The target was the ketoreductase (KR) domain of chalcone synthase cfoA from Aspergillus candidus.

Target sequence: GTVLITGGTGGLGAMLSRDIVHAHGAKSLLLVSRSGIEATGARELYDELRSANAAVRVEACDVSDRAQLAALLDNHNHHQYPPITTVIHCAGVVSDAFLGSQTPERVSSVLRPKVDAAWNLHDLVPDTVRSFVLFSSYVSVLGNEGQAAYSAGNAFLDALARFRVARGLPALSLAWGPWA

Starting minibinder sequence: MEELKKFAEELLDKLIDEGKTEDEVIELYKKRLPEIKKLSEKDVYELLLHFFEYFIEQAEEKGYTKEQIHSAANVLVRMAKALN

A model of the two together, with the target as the first chain:
């Protein structure tokens, strides 16, 4: 089936897309980011993955915008691409070192699209999905103000994963650390 | 801890079902803040996790609006920052 990767054109998402193709033999990928193919490094990634015999699509989509995500999924179905069976949400990963000094309002404005994106994915992805992976930032609750805000964001993704599992839906929430 | 989890549920209910403002809910939270500050890191995380588990269950059952979802997230951020 198709692997949908949000935040797929850079950072963690680009790394995972390479690993999934090279180490796990994935043949159909849908990489999504706000800038799509225009994102820095996206063209090079596309060329690399295509050269490894993967059918790769790179689409501009703001997954925190429910209508944009719905249109993306409808388009996928219309074109008879292999059904989406894996969702990897990397757009929820925030480089959070700077949030410790921010006001609660600023922290909320950064986190709000991340909550919307995860919720929209949960709400709209088809029942063909057998793997639903949410990446978050690793944060200790103790330490500083920004750490507590990141723990709140991680708690949302953990809670969403638990809710899905309790209802027999696939979910896994993984903390991604900048120290690795 | 079970009593604090019930308290967290009540805060969400006040925000969403009883029409309390975010500021009003935070003022209620602050009255219990000295007790919450005594919790271990693990127990604070468990409390935050429970708040969102309850939120997700209610949102699915009742069909919360986007504004209600954002309001709950704002309250959670403020609760977490007040601990530091």
């Amino acid at each position: 089936g198709t692997v949908l990767i949000t935040g797929g054109t850079g950072g963690l998402g680009a790394m995972l897309s390479r690993d999934i193709v090279h180490a796990h033999g994935a043949k159909s990928l849908l990489l999504v980011s706000r800038s799509g193919i225009e994102a820095t490094g996206a063209r090079e990634l596309y060329d690399e993955l295509r050269s490894a015999n993967a059918a790769v699509r790179v689409e501009a989509c703001d997954v925190s915008d429910r209508a944009q995500l719905a249109a993306l999924l409808d388009n996928h179905n219309h074109h008879q691409y292999p059904p989406i069976t894996t969702v990897i949400h990397c757009a929820g990963v925030v480089s959070d070192a700077f949030l410790g000094s921010q006001t609660p309002e600023r922290v909320s404005s950064v986190l709000r699209p991340k909550v919307d994106a995860a919720w929209n994915l949960h709400d709209l992805v088809p029942d063909t999905v057998r793997s639903f992976v949410l990446f978050s930032s690793y944060v200790s609750v103790l330490g500083n103000e920004g750490q507590a805000a990141y723990s709140a964001g991680n708690a949302f993704l953990d809670a969403l994963a638990r809710f899905r599992v309790a209802r027999g839906l696939p979910a896994l929430s993984l903390a991604w650390g900048p120290w690795a | 801890m079970e009593e604090l989890k019930k308290f967290a549920e009540e805060l969400l209910d006040k925000l969403i079902d009883e029409g309390k403002t975010e500021d009003e809910v935070i003022e209620l939270y602050k009255k219990r803040l000295p007790e919450i500050k005594k919790l271990s890191e693990k127990d604070v995380y468990e409390l935050l996790l429970h708040f969102f588990e309850y939120f997700i269950e209610q949102a699915e059952e009742k069909g919360y609006t986007k504004e209600q979802i954002h309001s709950a997230a704002n309250v959670l951020v403020r609760m977490a920052k007040a601990l530091n």

All structures and binding effects described here were computed rather than measured.

## Variant 1: E57I and N84P

For binding to the target, E57I with N84P was predicted to be detrimental. In binder helix 3, isoleucine lay against target F163 just as E57 had, while proline in the terminal loop only grazed target N144. Elsewhere, binder E41 exchanged its hydrogen-bond partners. These contacts did not clearly explain the decline, and the starting design remained the current lead.

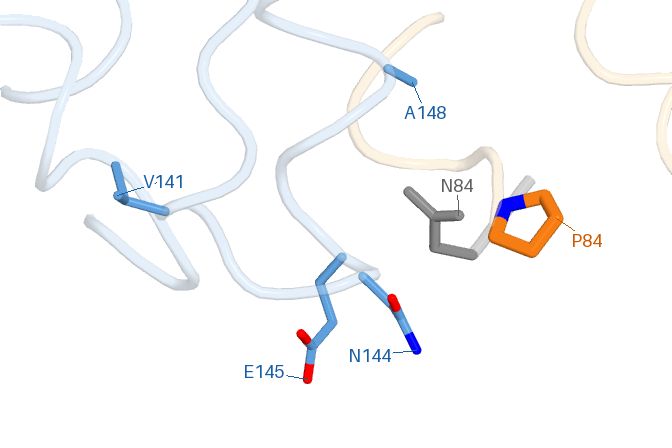
N84P near target N144, E145 and A148, with the old side chain gray, the new one orange and target residues blue. In every panel, a dashed line is a polar contact in that particular model; only those that persist from model to model count as bonds in the text.

## Variant 2: L49Y and F52Y

When L49Y and F52Y were modeled, the complex was greatly destabilized. In helix 3, binder L49 had rested on target D158, A159 and R162, and binder F52 on target A155 and F156. The variant could not be placed reliably. Alanines let a neighboring helix approach closely, so the tyrosines may have lacked room.

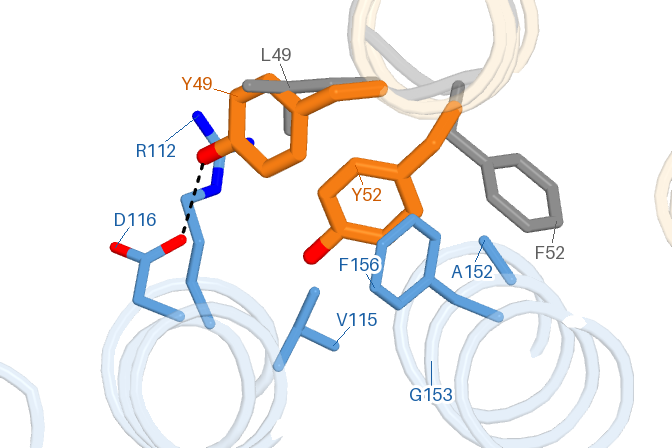
L49Y and F52Y near target R112, D116 and F156, with the old binder overlaid on the new pose.

## Variant 3: E41V and I56F

The E41V/I56F variant was predicted to be a much weaker binder than the current lead. Binder E41 had hydrogen-bonded to target S140 and the V141 backbone, which a valine side chain cannot do. Farther along helix 3, I56 had nestled among target W119, F156, A159, L160 and F163, where a rigid ring may have fitted poorly. No dependable arrangement emerged to distinguish these explanations.

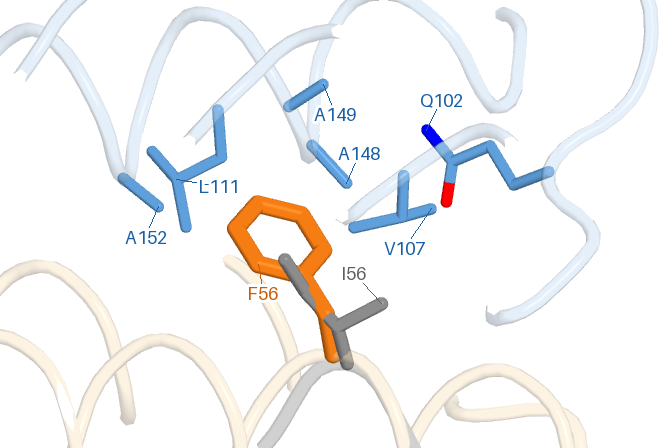
I56F near target V107, L111 and A149, with the old binder overlaid on the new pose.

## Variant 4: E41D and L49V

With E41D and L49V, computed binding came out stronger than for the current lead. Binder D41 gave up the glutamate's hydrogen bonds but still touched target L142. Binder V49 kept the leucine's partners and added target A155, while nearby binder E46 formed a salt bridge with target R162. The compact valine may have seated helix 3 better, although its effect was not isolated. Both substitutions were carried forward.

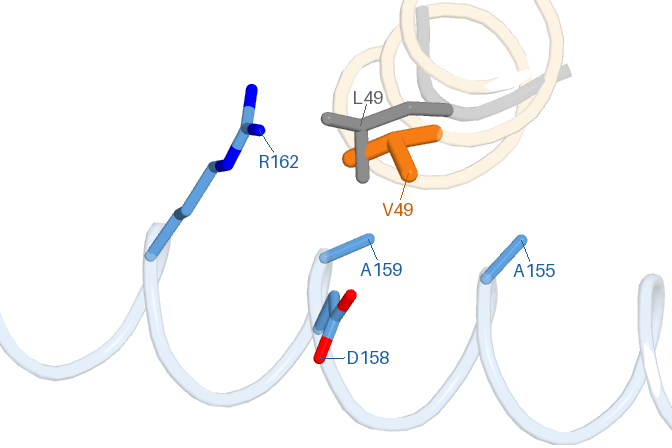
L49V beside target A155, D158, A159 and R162.

## Variant 5: V49L and N84P

According to the prediction, the V49L/N84P variant bound far worse than the current lead. It replaced the valine that reached target A155 and the asparagine that now hydrogen-bonded to the backbone of target G143, and its placement became uncertain. The contacts did not explain so large a loss, since variant 1 had retained a defined interface with both L49 and P84.

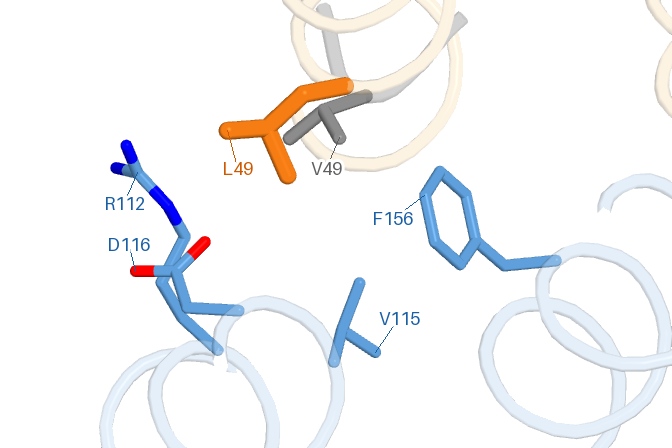
V49L near target R112, V115 and F156, with the old binder overlaid on the new pose.

## Variant 6: F52A and N84A

Once the binder acquired F52A and N84A, the complex was expected to be far less stable. The alanines removed the ring that had covered target A155 and F156 and the amide bonded to target G143. No trustworthy binding mode remained. Losing a large hydrophobic group in mid-interface was a plausible cause, though the terminal substitution could have contributed.

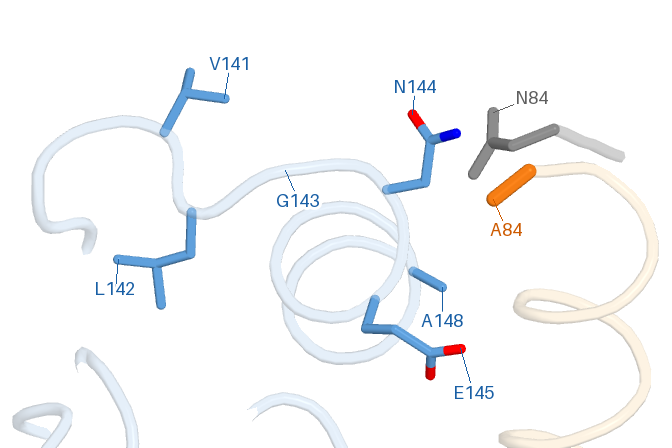
N84A beside target G143, N144 and E145.

## Variant 7: K81S and N84P

For predicted binding, K81S with N84P was roughly neutral. In helix 4, binder K81 had touched target P104 and hydrogen-bonded to the Q102 backbone, whereas serine met target V107. Proline lost the bond to target G143. The binder shifted, bringing its L48, F52 and F55 against target A155, A152 and F156, respectively, which perhaps offset the losses. Neither substitution was kept.

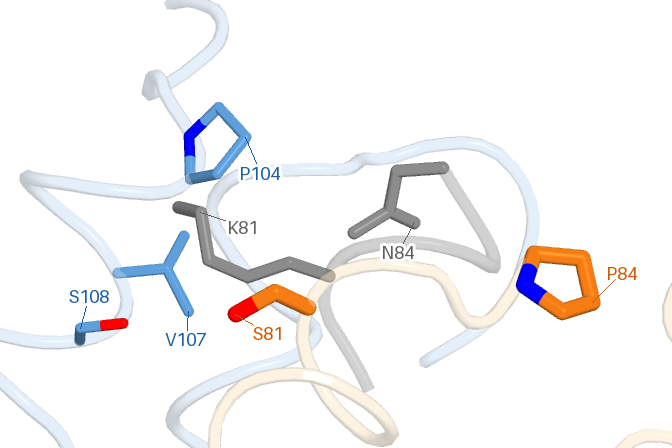
K81S and N84P with target P104, V107 and S108, the old binder overlaid on the new pose.

## Variant 8: I56L and N74D

When I56L and N74D were modeled, the complex was stabilized. Binder L56 stayed in the hydrophobic patch around target W119, L160 and F163, though it no longer reached F156. In helix 4, binder D74 preserved the asparagine's hydrogen bond to target S108 and added a salt bridge with target R112. Gaining a complementary charge at nearly the same size offered a likely explanation, but leucine may also have helped. Both substitutions entered the current lead.

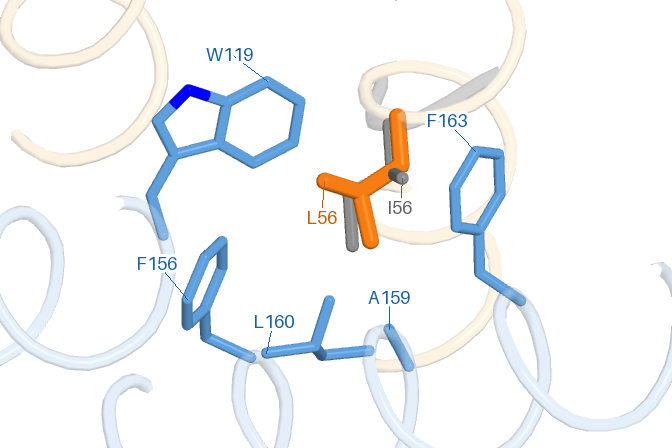
I56L among target W119, F156, A159, L160 and F163.

## Variant 9: L56A and K66P

The L56A/K66P variant was computed to be a much weaker binder than the current lead, with no reliable position on the target. Alanine was probably too short to replace leucine against target W119 and L160. Proline removed the salt bridge from binder K66 to target D116 and, lacking a backbone amide hydrogen, could also have disturbed helix 4.

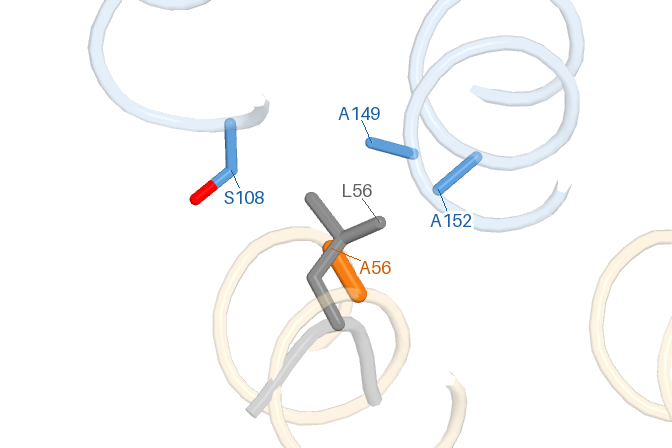
L56A near target S108, A149 and A152, with the old binder overlaid on the new pose.

## Variant 10: E46Y and H70W

With E46Y and H70W, predicted binding came out far weaker than for the current lead. Binder E46 had paired with target R162, while H70 in helix 4 had lain against target R112 and hydrogen-bonded to target D116. The new geometry was uncertain, but the lost charge or the bulk of tryptophan might have disrupted these polar sites.

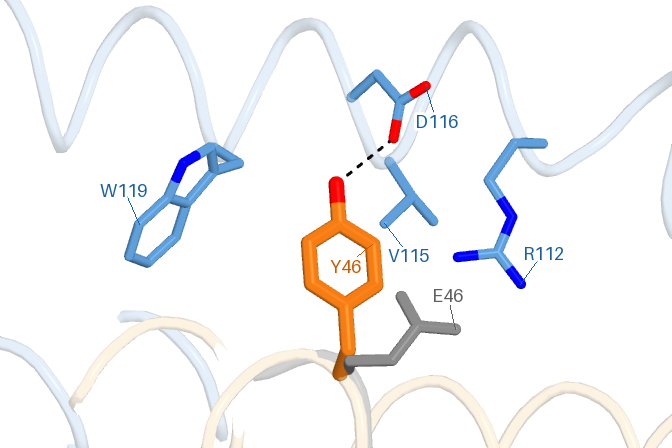
E46Y near target R112, D116 and W119, with the old binder overlaid on the new pose.

## Variant 11: F52Y and H70D

According to the prediction, the F52Y/H70D variant bound much worse than the current lead, and its orientation was unresolved. Binder F52 had contacted target F156 and A159, whose nonpolar side chains offered no partner for a hydroxyl. Aspartate at binder position 70 would have faced the like charge of target D116. Either mismatch could have accounted for the result.

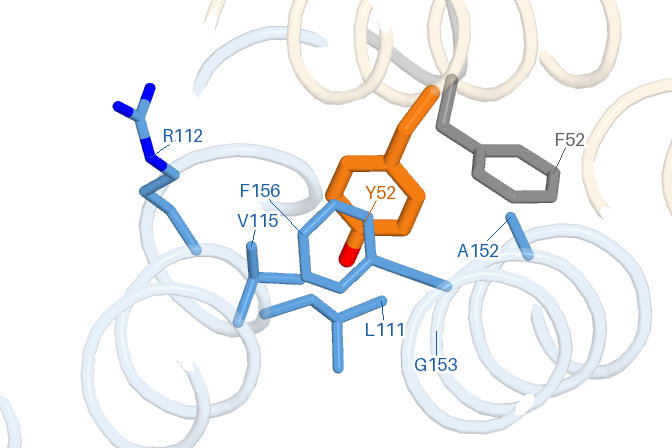
F52Y near target L111, V115 and F156, with the old binder overlaid on the new pose.

## Variant 12: L48W and V49Y

With the binder carrying L48W and V49Y, the complex was expected to be much less stable. In helix 3, L48 had only brushed target S151 and A155, whereas V49 had fitted against target A155, D158, A159 and R162. No convincing complex was obtained, possibly because the adjacent large rings held the helices apart.

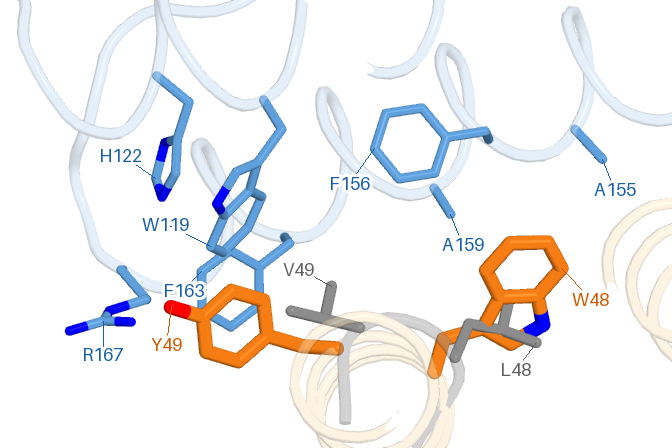
L48W and V49Y near target W119, F156 and F163, with the old binder overlaid on the new pose.

## Variant 13: D41F and F52L

For binding, D41F with F52L was predicted to be strongly detrimental. Binder D41 had made only glancing contact with target G143, while binder F52 had sat against target F156 and A159. The variant's contacts could not be assigned with confidence. Leucine preserved hydrophobicity, so the site may have required the reach or flat face of phenylalanine, although this pair alone could not establish that.

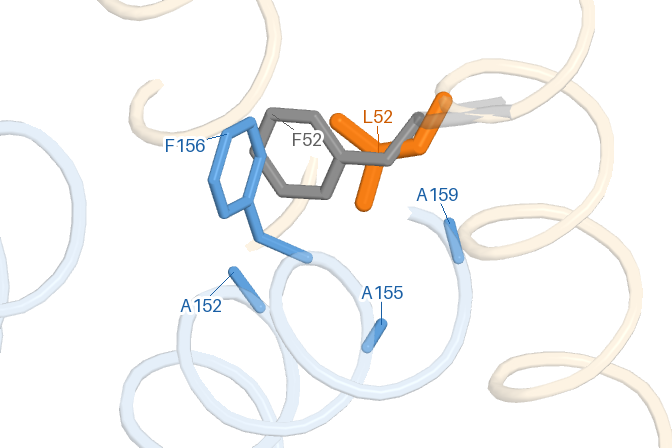
F52L beside target A152, A155, F156 and A159.

## Variant 14: V49A and H70K

When V49A and H70K were modeled, the complex was severely destabilized. The binder adopted a different orientation: its residue 49 left the surface around target A155 and A159 for target R112, and its K70 found no lasting partner in place of target D116. Alanine may have filled too little space, and flexible lysine may have been a poor replacement for a ring despite its favorable charge.

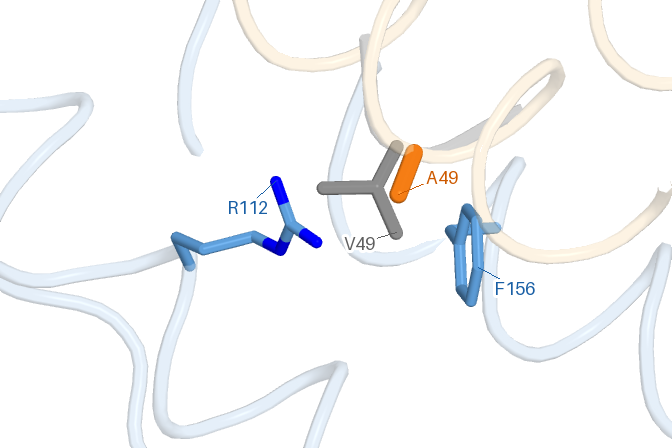
V49A near target R112 and F156, with the old binder overlaid on the new pose.

## Variant 15: E46Q and D74L

The E46Q/D74L variant was predicted to be a weaker binder than the current lead. Binder Q46 scarcely reached target R162, the glutamate's salt-bridge partner. Binder L74 still touched target S108 but lost both the hydrogen bond to it and the salt bridge with target R112. The decline suggested that acidic partners for one or both arginines mattered.

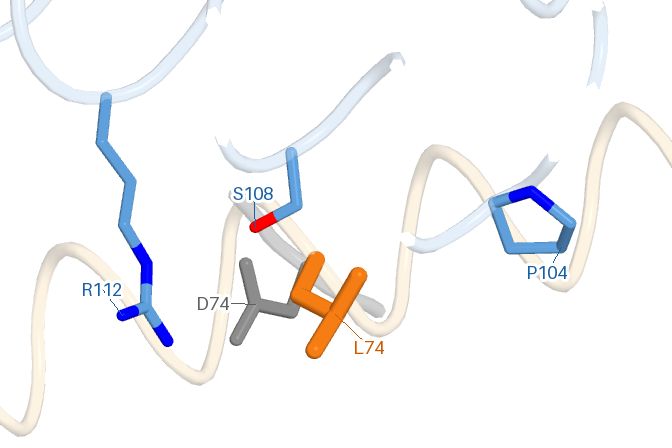
D74L beside target P104, S108 and R112.

## Variant 16: E46Q and H70Y

With E46Q and H70Y, computed binding came out about equal to that of the current lead. In a shifted complex, binder Q46 held target R162 by a hydrogen bond instead of a salt bridge. Binder Y70 kept the histidine's contacts, including the hydrogen bond to target D116, and added target V115. Tolerance of E46Q here pointed toward D74L as the liability in variant 15, unless the new contacts masked a cost. The current lead was retained.

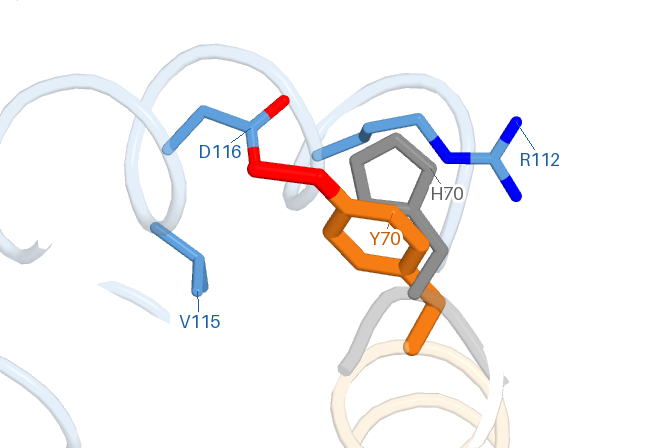
H70Y beside target R112, V115 and D116.

## Variant 17: E60W and D74Q

According to the prediction, the E60W/D74Q variant bound far worse than the current lead. In helix 3, binder E60 had leaned on target F163 and formed a salt bridge with target R167, while binder D74 had paired with target R112. Removing both charges, and adding a bulky indole, may have been why no well-defined interface emerged.

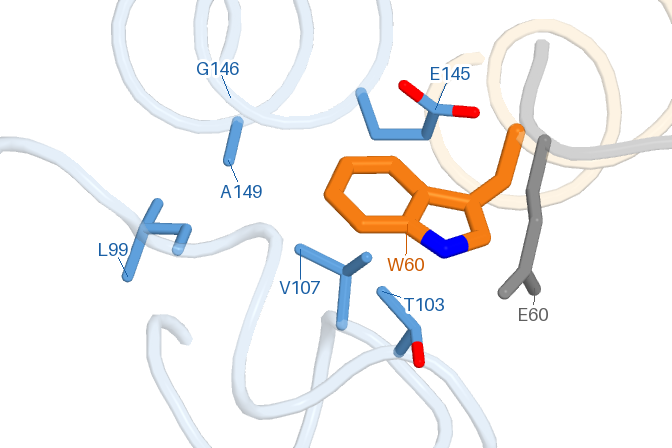
E60W near target L99, V107 and E145, with the old binder overlaid on the new pose.

## Variant 18: D41F and K81Y

Once the binder acquired D41F and K81Y, the complex was expected to be more stable. Binder F41 rested on target Q147, whereas aspartate had hardly engaged the surface. Binder Y81 traded the lysine's hydrogen bond to the target Q102 backbone for one to the E145 backbone, and spread across target T103, P104, V107 and A148. A broad ring with a polar tip apparently suited this site. Neither effect was isolated, but the presence of D41F here further implicated F52L in variant 13. Both substitutions were kept.

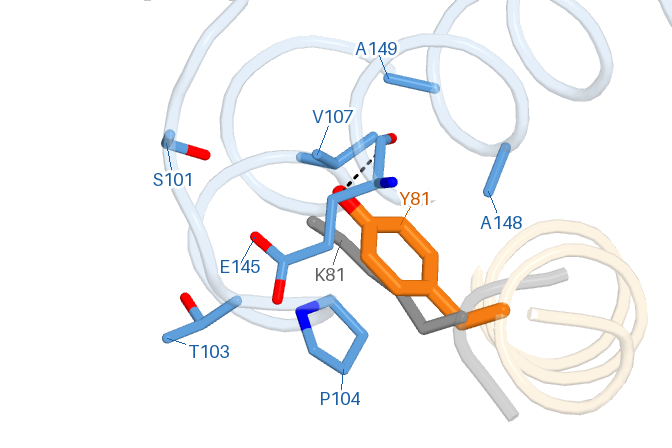
K81Y among target T103, P104, V107, E145 and A148.

## The final design

Variant 18 was the best design overall and was predicted to bind far better than the start, from which it differed by E41F, L49V, I56L, N74D and K81Y.

Final sequence: MEELKKFAEELLDKLIDEGKTEDEVIELYKKRLPEIKKLSFKDVYELLVHFFEYFLEQAEEKGYTKEQIHSAADVLVRMAYALN

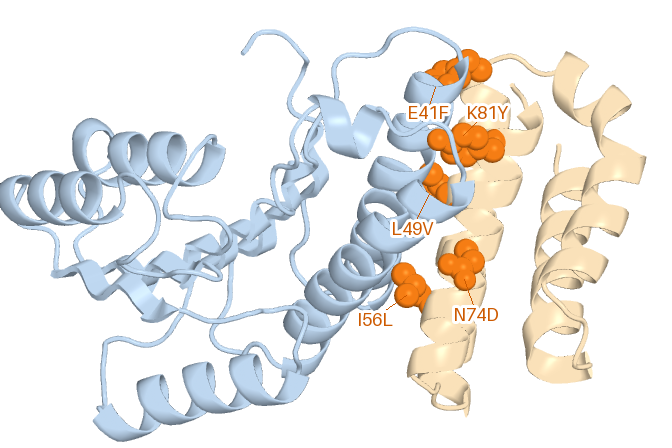
The final complex, with the target pale blue, the binder pale orange and side chains that differ from the start as orange spheres.

The predictions favored a closely fitted hydrophobic center on binder helix 3, facing target W119, A155, F156, A159 and F163. It comprised a compact valine at 49, phenylalanine at 52 and an aliphatic residue such as leucine at 56, flanked by binder Y45, which hydrogen-bonded to target D158. Because substitutions came in pairs, these individual preferences remained inferences.

Around that center, the predictions favored complementary charges: binder E46 and E53 with target R162, binder E60 with target R167, binder D74 with target R112, and binder K66 with target D116. Binder position 70 accepted histidine or tyrosine, each hydrogen-bonded to target D116, and the ends of the interface accommodated aromatic rings at 41 and 81. The changes to avoid were those seen in the poorest predicted binders, chiefly large rings at 48, 49, 56 or 60, alanine in the hydrophobic center, tyrosine or leucine at 52, proline at 66, tryptophan or a charged side chain at 70, and simultaneous removal of acidic partners for the target's arginines.